Designing a minibinder against a Clostridium HEPN domain-containing protein

The target is a HEPN domain-containing protein from an unclassified Clostridium.

Target sequence: MAGSGNNTRNPQNANDNYPAAALRHFHDAEILRDADAYENALCHYAFSVECAQKALLYWKYQLRPSAHGIDKDWTQVSSLLNAWAAIDSGLASAMPIGIMPPKLYKDHPSRRYQRCFDVTEQEMADCQAFAQSMEQVIMNMLMDGLITI

Starting binder sequence: SERTLREVAIEVHRKVIAHEKAMGSSAESIREARRLLERAERAETDDEAFEILDRILAIVTRAKAER

Predicted structure:
């Protein structure tokens, strides 16, 4: 169990496993979306993307995102990943092109406490596609042995 | 010591600029990108810094397409 892929096994919180959480939230979001539970599906897509971005940042840069990086507008993390993709062709071919859909970061994660919120079909499709691309990055890294769960 | 997200982002953008210079992107674009990087390094807030970094990436992306 120990010995490889330690970029996601941060000793400061031994229960955290960002790649595993990214996959779990994505799969749960897919189930919720298929059941037309768009509000909760969106929440889980957002958590999946957050976890995937954290896994990448820890793997590549040993960054441990602080509260300001998680509790704020995620466009800063997306900007860093886009710049990284500009010099890494493998990442460029796997990453979503363009701006992160706003509902994946605006009001995240406090949106989960709201009485209700609207998610249009187009917004759900955009958020799902971005989350799917991030999930595929994590799956590819696991299959290539670059990270472990 | 822990580096911040902003510090790492600045370093990655520096590497992107160096890469595009090595690949032959226009000297004018590289100079503009470097000037903006200096501004991002001294920005008062993280939001300001990242707005400038996004402008750098737009310049480099355009320069890459034109070379």
């Amino acid at each position: 169990m120990a010995g490889s892929g330690n970029n996601t096994r941060n000793p400061q919180n031994a229960n955290d496993n960002y790649p595993a959480a990214a996959l779990r939230h994505f799969h749960d979001a897919e189930i919720l979306r298929d059941a037309d539970a768009y509000e909760n599906a969106l929440c889980h897509y957002a958590f999946s993307v957050e976890c995937a971005q954290k896994a990448l940042l820890y793997w590549k840069y040993q960054l441990r995102p602080s509260a300001h990086g998680i509790d704020k507008d995620w466009t800063q993390v997306s900007s860093l990943l886009n710049a990284w993709a500009a010099i890494d062709s493998g990442l460029a071919s796997a990453m979503p092109i363009g701006i992160m859909p706003p509902k994946l970061y605006k009001d995240h994660p406090s949106r989960r406490y709201q009485r209700c919120f609207d998610v249009t079909e187009q917004e759900m499709a955009d958020c799902q596609a971005f989350a799917q691309s991030m999930e595929q990055v994590i799956m590819n890294m696991l299959m290539d042995g670059l990270i472990t769960i | 010591s822990e580096r911040t997200l902003r510090e790492v982002a600045i370093e990655v953008h520096r590497k992107v600029i160096a890469h595009e210079k090595a690949m032959g992107s226009s000297a004018e674009s590289i100079r503009e990108a470097r000037r903006l990087l200096e501004r991002a390094e001294r920005a008062e807030t993280d939001d300001e810094a990242f707005e400038i970094l996004d402008r750098i990436l737009a310049i480099v992306t355009r320069a890459k397409a034109e070379r």

All structures and binding effects described here are computed estimates that no experiment has tested.

What is the expected effect on binding of D47M, in the binder's third helix?

Prediction: It should enhance binding, and this candidate becomes the incumbent, the best design so far. Binder Asp47 hydrogen-bonds to target Gln76, whereas methionine only grazes target Lys72. The contacts do not explain the gain, though they suggest that this hydrogen bond is dispensable.

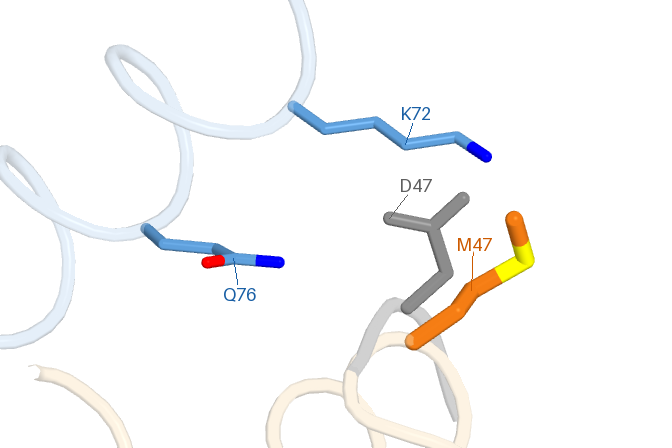
D47M near target Lys72 and Gln76, with the old side chain in gray, the new one in orange and target residues in blue. These views use one predicted model apiece and draw its polar contacts as dashes; the description keeps to bonds found in a majority of the models.

Is V12T, in the binder's first helix, worth pursuing?

Prediction: Yes, it binds better in the model and is carried forward. Valine packs against target Tyr61, Leu80, Ala83 and Trp84. Threonine still rests on Leu80 and Ala83 and makes a hydrogen bond to Tyr61. It probably helps by offering the tyrosine a polar partner at nearly the same size.

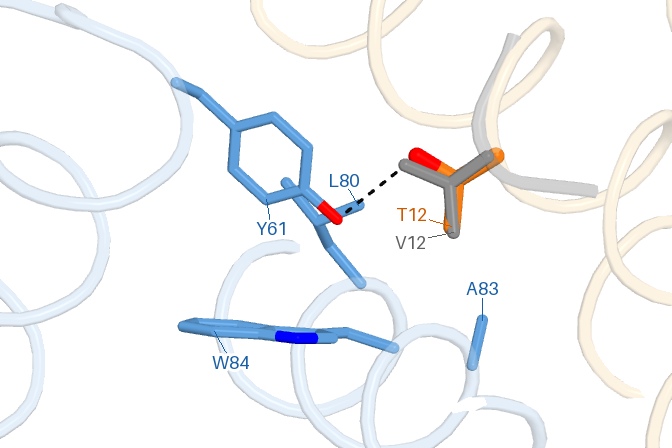
V12T with target Tyr61, Leu80, Ala83 and Trp84.

Say we engineer F50E into the third helix. Gain, loss or no real change?

Prediction: A large loss in expected binding, so the incumbent stays. Binder Phe50 lies against target Gln76, but with glutamate there the binder cannot be placed reliably. A broad nonpolar ring likely covers this spot better than a charged group that prefers water.

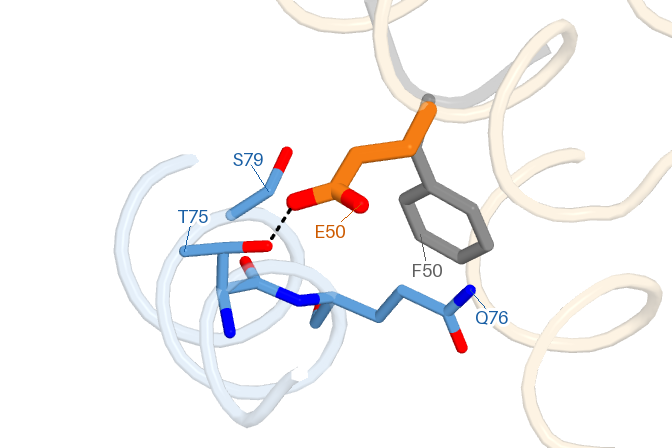
F50E with target Thr75, Gln76 and Ser79.

Up, down or flat: how does E2R, in the binder's opening loop, affect binding?

Prediction: Roughly flat in the model, and the change is not kept. Binder Glu2 forms a salt bridge with target Arg64. Arginine finds no lasting partner, while binder Phe50 picks up contact with target Ser79. The salt bridge apparently adds little, as is common for charge pairs exposed to water.

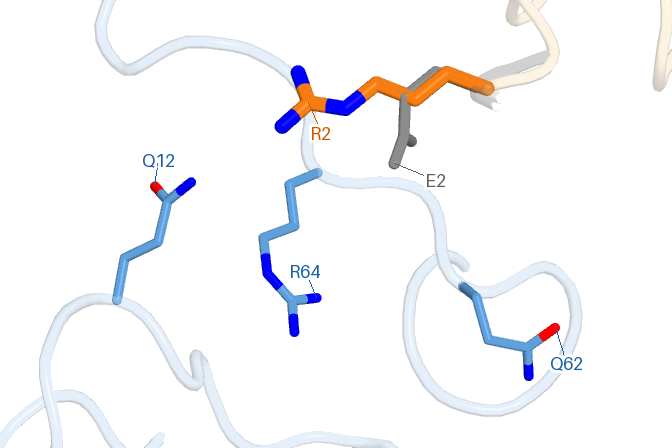
E2R with target Gln12, Gln62 and Arg64.

Would the binder bind better or worse after R3H, M47R and F50N together?

Prediction: Far worse, by the model's estimate, and none is kept. In the incumbent, loop residue Arg3 hydrogen-bonds to the backbone of target Tyr61, while in the third helix Met47 brushes target Gln76 and Phe50 packs against it. The candidate has no dependable bound arrangement. Losing the ring again is a plausible cause, but the three changes cannot be separated.

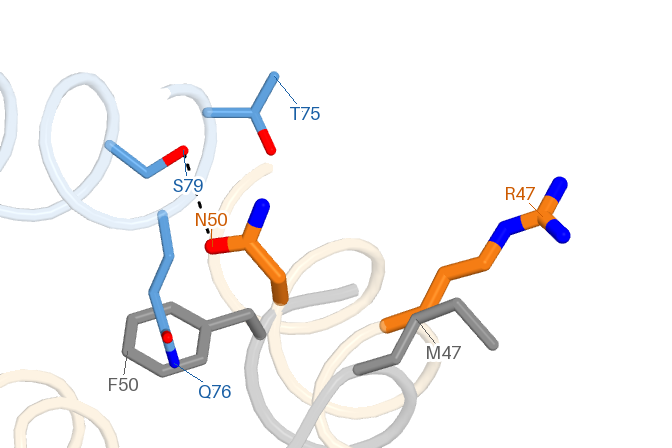
F50N and M47R with target Thr75, Gln76 and Ser79.

What should D54A, in the third helix, do to binding?

Prediction: It is expected to diminish binding, so the incumbent holds. Binder Asp54 hydrogen-bonds to target Ser79, and alanine keeps no regular contact with the target. A methyl group cannot pair with the serine hydroxyl, which probably accounts for the decline.

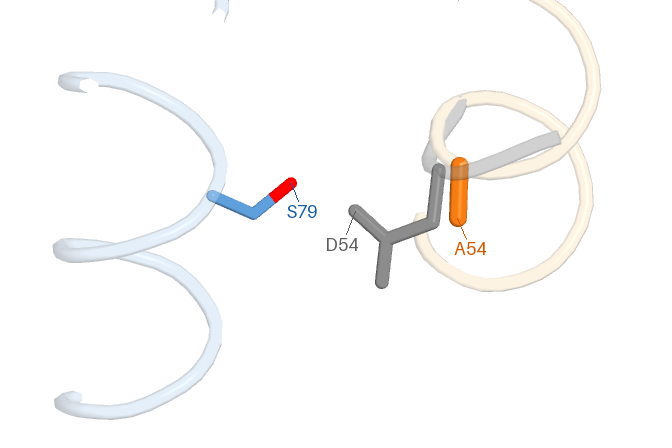
D54A with target Ser79.

Is the first-helix change A9M worth taking further?

Prediction: No, modelled binding is much worse, and alanine stays. Binder Ala9 only just reaches target Leu80, and methionine leaves the complex without a trustworthy model. The light contact may mean that there is room for only a small side chain.

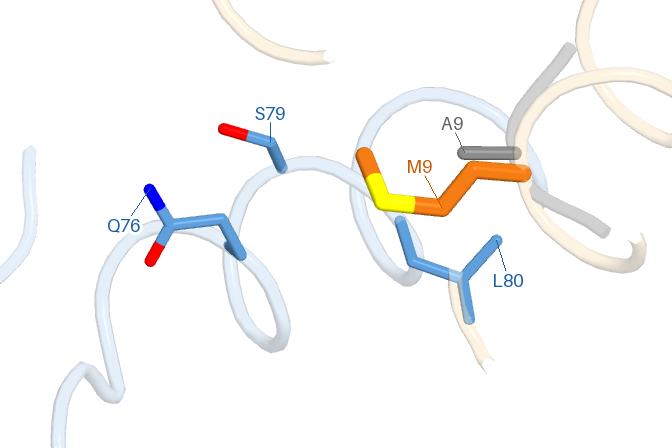
A9M with target Gln76, Ser79 and Leu80.

Suppose we put L5V into the start of the first helix. Gain, loss or no real change?

Prediction: A large computed loss, and the candidate is dropped. Binder Leu5 packs against target Gln76 and Val77, while valine merely skims Leu63, Gln76 and Leu80. Added contact between binder Phe50 and target Ser79 does not compensate. Valine likely lacks the reach and shape to fill this space.

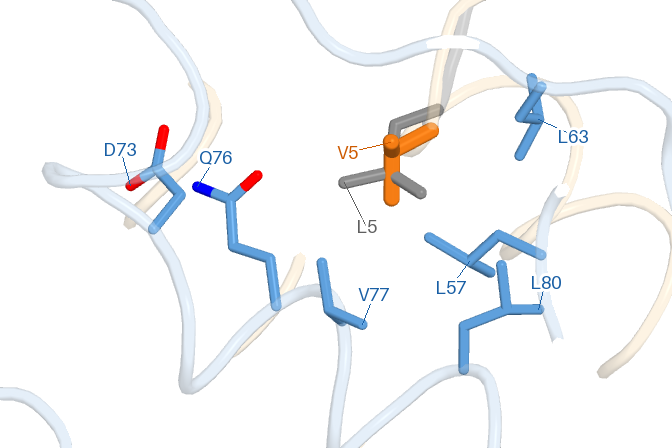
L5V with target Leu57, Leu63, Asp73, Gln76, Val77 and Leu80.

Does T12W send binding up, down or leave it flat?

Prediction: Sharply down in the model, so threonine remains. Binder Thr12 hydrogen-bonds to target Tyr61 and sits against Leu80 and Ala83. With tryptophan, no convincing complex emerges. Its double ring is probably too bulky for a site that accommodates valine or threonine.

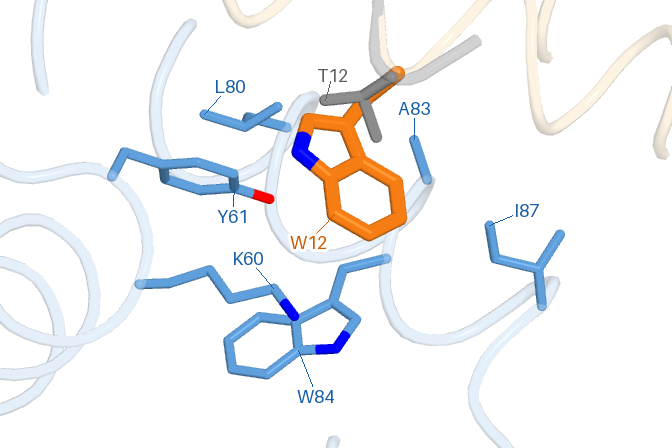
T12W with target Lys60, Tyr61, Leu80, Ala83, Trp84 and Ile87.

Is binding better or worse after D46Q, in the third helix?

Prediction: Better, as computed, making this the incumbent. Binder Asp46 hardly meets target Gln76, but glutamine hydrogen-bonds to it. Binder Phe50 also gains contact with target Ser79, while binder Leu5 loses its packing on Gln76. The longer, neutral amide can both donate and accept hydrogen bonds, which plausibly suits this partner.

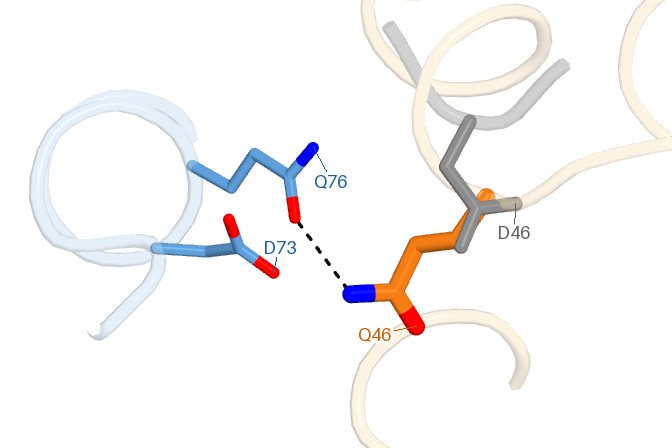
D46Q with target Asp73 and Gln76.

What effect is expected from combining R3L, Q46E and T61V?

Prediction: They should greatly diminish binding, and all are discarded. Binder position 3 trades its hydrogen bond to the backbone of target Tyr61 for slight contact with Leu63. Binder position 46 loses its hydrogen bond to target Gln76, and binder position 61, in the third helix, has no consistent contact either way.

Binder Lys64 now packs against target Ala86 and hydrogen-bonds to its backbone, but binder Thr12 and Phe50 lose packing on target Trp84 and Ser79, respectively. The lost hydrogen bonds may matter, though no single change can be blamed.

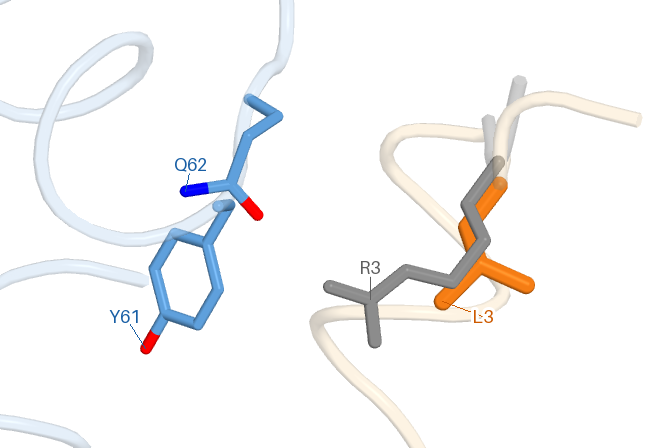
R3L with target Tyr61 and Gln62.

Does K15E, in the first helix, merit pursuing?

Prediction: Not for binding, which is modelled as about unchanged, so the incumbent stands. Lysine and glutamate both make only glancing contact with target Ile87. This position seems too peripheral for its charge to matter.

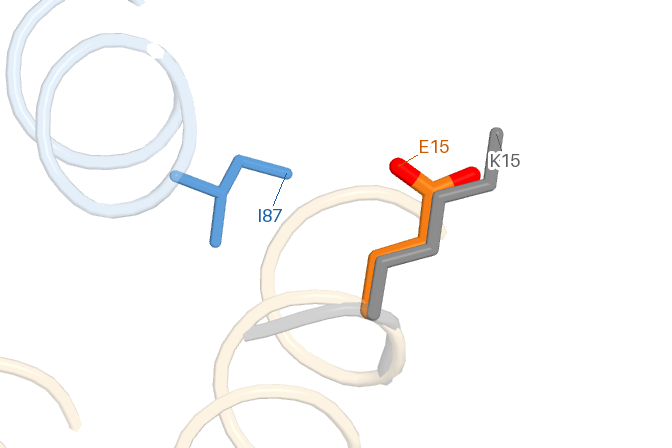
K15E with target Ile87.

Say the binder receives E2S, F50L and L57Y. Gain, loss or no real change?

Prediction: A large modelled loss, and none is carried forward. In the incumbent, Glu2 lightly touches target Leu63 and Arg64. Along the binder's third helix, Phe50 covers target Gln76 and Ser79, and Leu57 rests on target Asn82 and Ala83. The candidate cannot be positioned with confidence. Shrinking one packing residue while enlarging another may spoil the fit, but their separate effects are unknown.

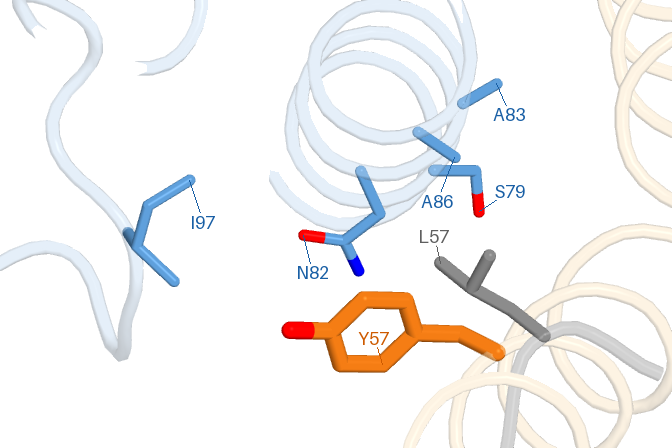
L57Y with target Ser79, Asn82, Ala83, Ala86 and Ile97.

Up, down or flat: what do K15E, M47D and V60A do together?

Prediction: Up, in the model, and all three enter the incumbent. Binder position 15 still only brushes target Ile87, and position 60, in the third helix, has no stable contact before or after. Where Met47 grazes target Gln76, the restored aspartate hydrogen-bonds to it, although close to the like charge of target Asp73.

Binder Thr4 and Gln46 gain packing on the target's loop at His68 and Gly69, respectively, while binder Val16 loses contact with target Ala86. A shift toward that loop may be the benefit. No one change earns the credit, especially since K15E alone is neutral and removing Asp47 helped in the starting design.

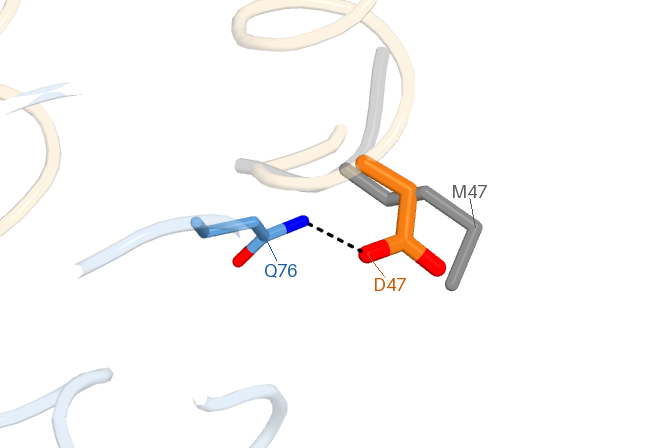
M47D with target Gln76.

Would F50W make the binder bind better or worse?

Prediction: Worse, by this estimate, so phenylalanine stays. Both rings pack against target Gln76 and Ser79. However, binder Leu5 loses its backbone hydrogen bond with target His68 and its packing on Gly69 and Ile70. The larger ring may nudge the binder away from that loop.

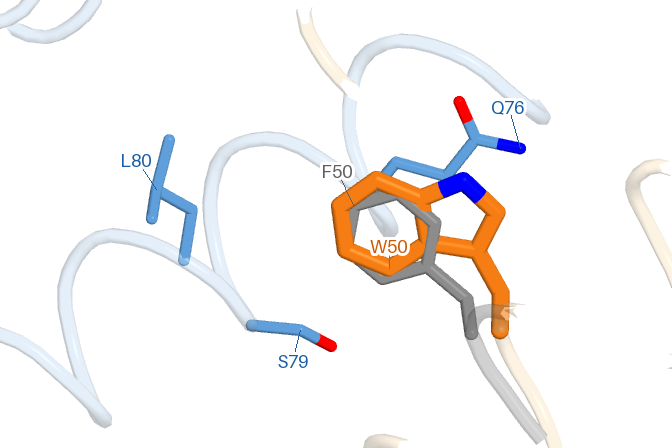
F50W with target Gln76, Ser79 and Leu80.

How is T12V expected to affect binding?

Prediction: It should diminish binding greatly, and threonine is retained. Valine packs against target Tyr61, Leu80, Ala83 and Trp84 but cannot make threonine's hydrogen bond to Tyr61. Binder Thr4 also loses contact with target His68, and binder Gln46 loses its packing and backbone hydrogen bond at target Gly69. Together with V12T, this suggests that the hydroxyl helps seat the binder.

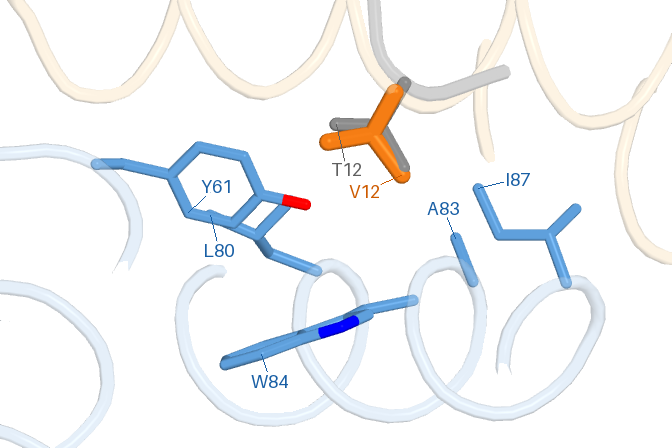
T12V with target Tyr61, Leu80, Ala83, Trp84 and Ile87.

Is the combination of L5I, V8L and D54N worth pursuing?

Prediction: No, computed binding is worse, and the incumbent remains. Binder Leu5 hydrogen-bonds backbone to backbone with target His68 and packs against Gly69, Ile70 and Val77, whereas isoleucine rests on Gln76 and Val77. At binder position 8, in the first helix, leucine keeps valine's contacts with target Tyr61 and Leu63 but loses Leu80. Binder Asn54 preserves the hydrogen bond to target Ser79.

Binder Val16 regains target Ala86, but binder Arg3 and Gln46 let go of target Tyr61 and Gly69, respectively. Poorer fit along the first helix is a reasonable guess, though no change is isolated.

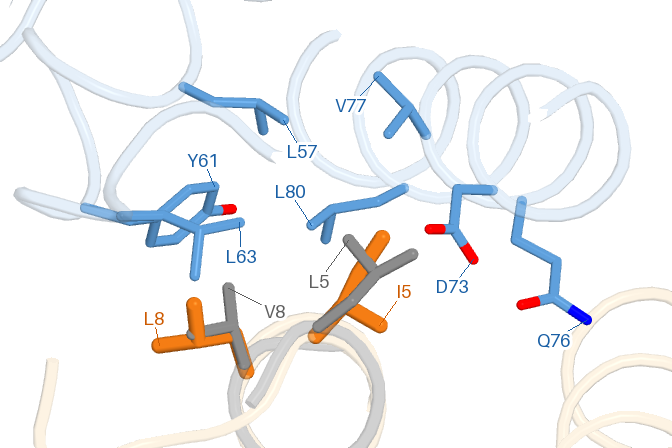
L5I and V8L with target Leu57, Tyr61, Leu63, Asp73, Gln76, Val77 and Leu80.

Suppose we introduce R3M into the binder's opening loop. Gain, loss or no real change?

Prediction: A loss in the model, so arginine stays. Binder Arg3 hydrogen-bonds to the backbone of target Tyr61, while methionine only skims target Leu63 and His68. Binder Gln46 gains a hydrogen bond to target Asp73, but binder Thr4 and Leu5 lose their hold on target His68, and Leu5 also leaves Gly69. Arginine probably helps anchor this end of the binder.

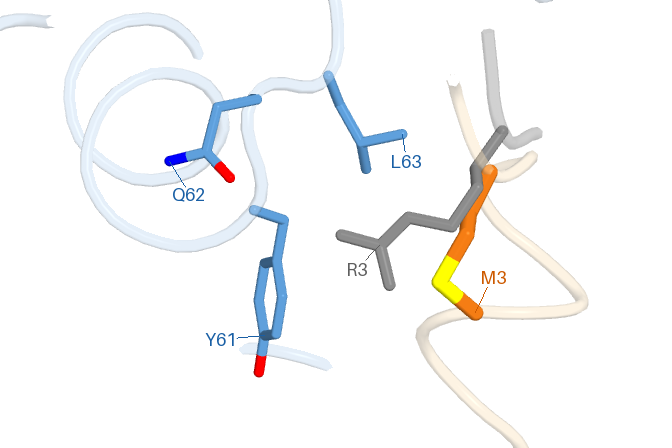
R3M with target Tyr61, Gln62 and Leu63.

The best design overall comes from the candidate combining K15E, M47D and V60A. It differs from the start by V12T, K15E, D46Q and V60A, with Asp47 restored. Its interface is modelled with confidence, and it is predicted to bind far better than the starting design.

Final binder sequence: SERTLREVAIETHREVIAHEKAMGSSAESIREARRLLERAERAETQDEAFEILDRILAIATRAKAER

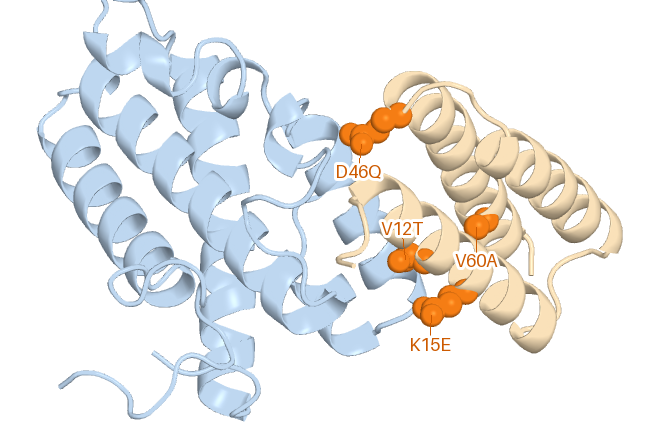
The whole final complex, with the target in pale blue, the binder in pale orange and side chains that differ from the start as orange spheres.

Against this target, the predictions favor closely fitted side chains along the binder's first helix: leucine at 5, valine at 8, a small alanine at 9 and threonine at 12. These meet the largely nonpolar surface around target Tyr61, Val77, Leu80 and Trp84, with the threonine hydroxyl paired to Tyr61. Binder His13, Val16 and His19 extend the packing over target Ala83 and Ile87, though no candidate varies them. At the other end, binder Arg3 bonds to the backbone of target Tyr61, and binder Thr4 and Leu5 engage the target's loop from His68 to Ile70.

In the third helix, the predictions favor a neutral glutamine at 46 for target Gly69 and Gln76, phenylalanine at 50, and a hydrogen-bonding group at 54 for target Ser79. Binder Leu57 covers target Asn82 and Ala83 but is never changed alone. Charge at binder positions 2 and 15 seems to matter little, and the preference at 47 is unsettled. The changes to avoid are added bulk at 9 or 12, a shorter side chain at 5, a charged group or larger ring at 50, and removal of the hydrogen-bonding groups at 3, 12 and 54.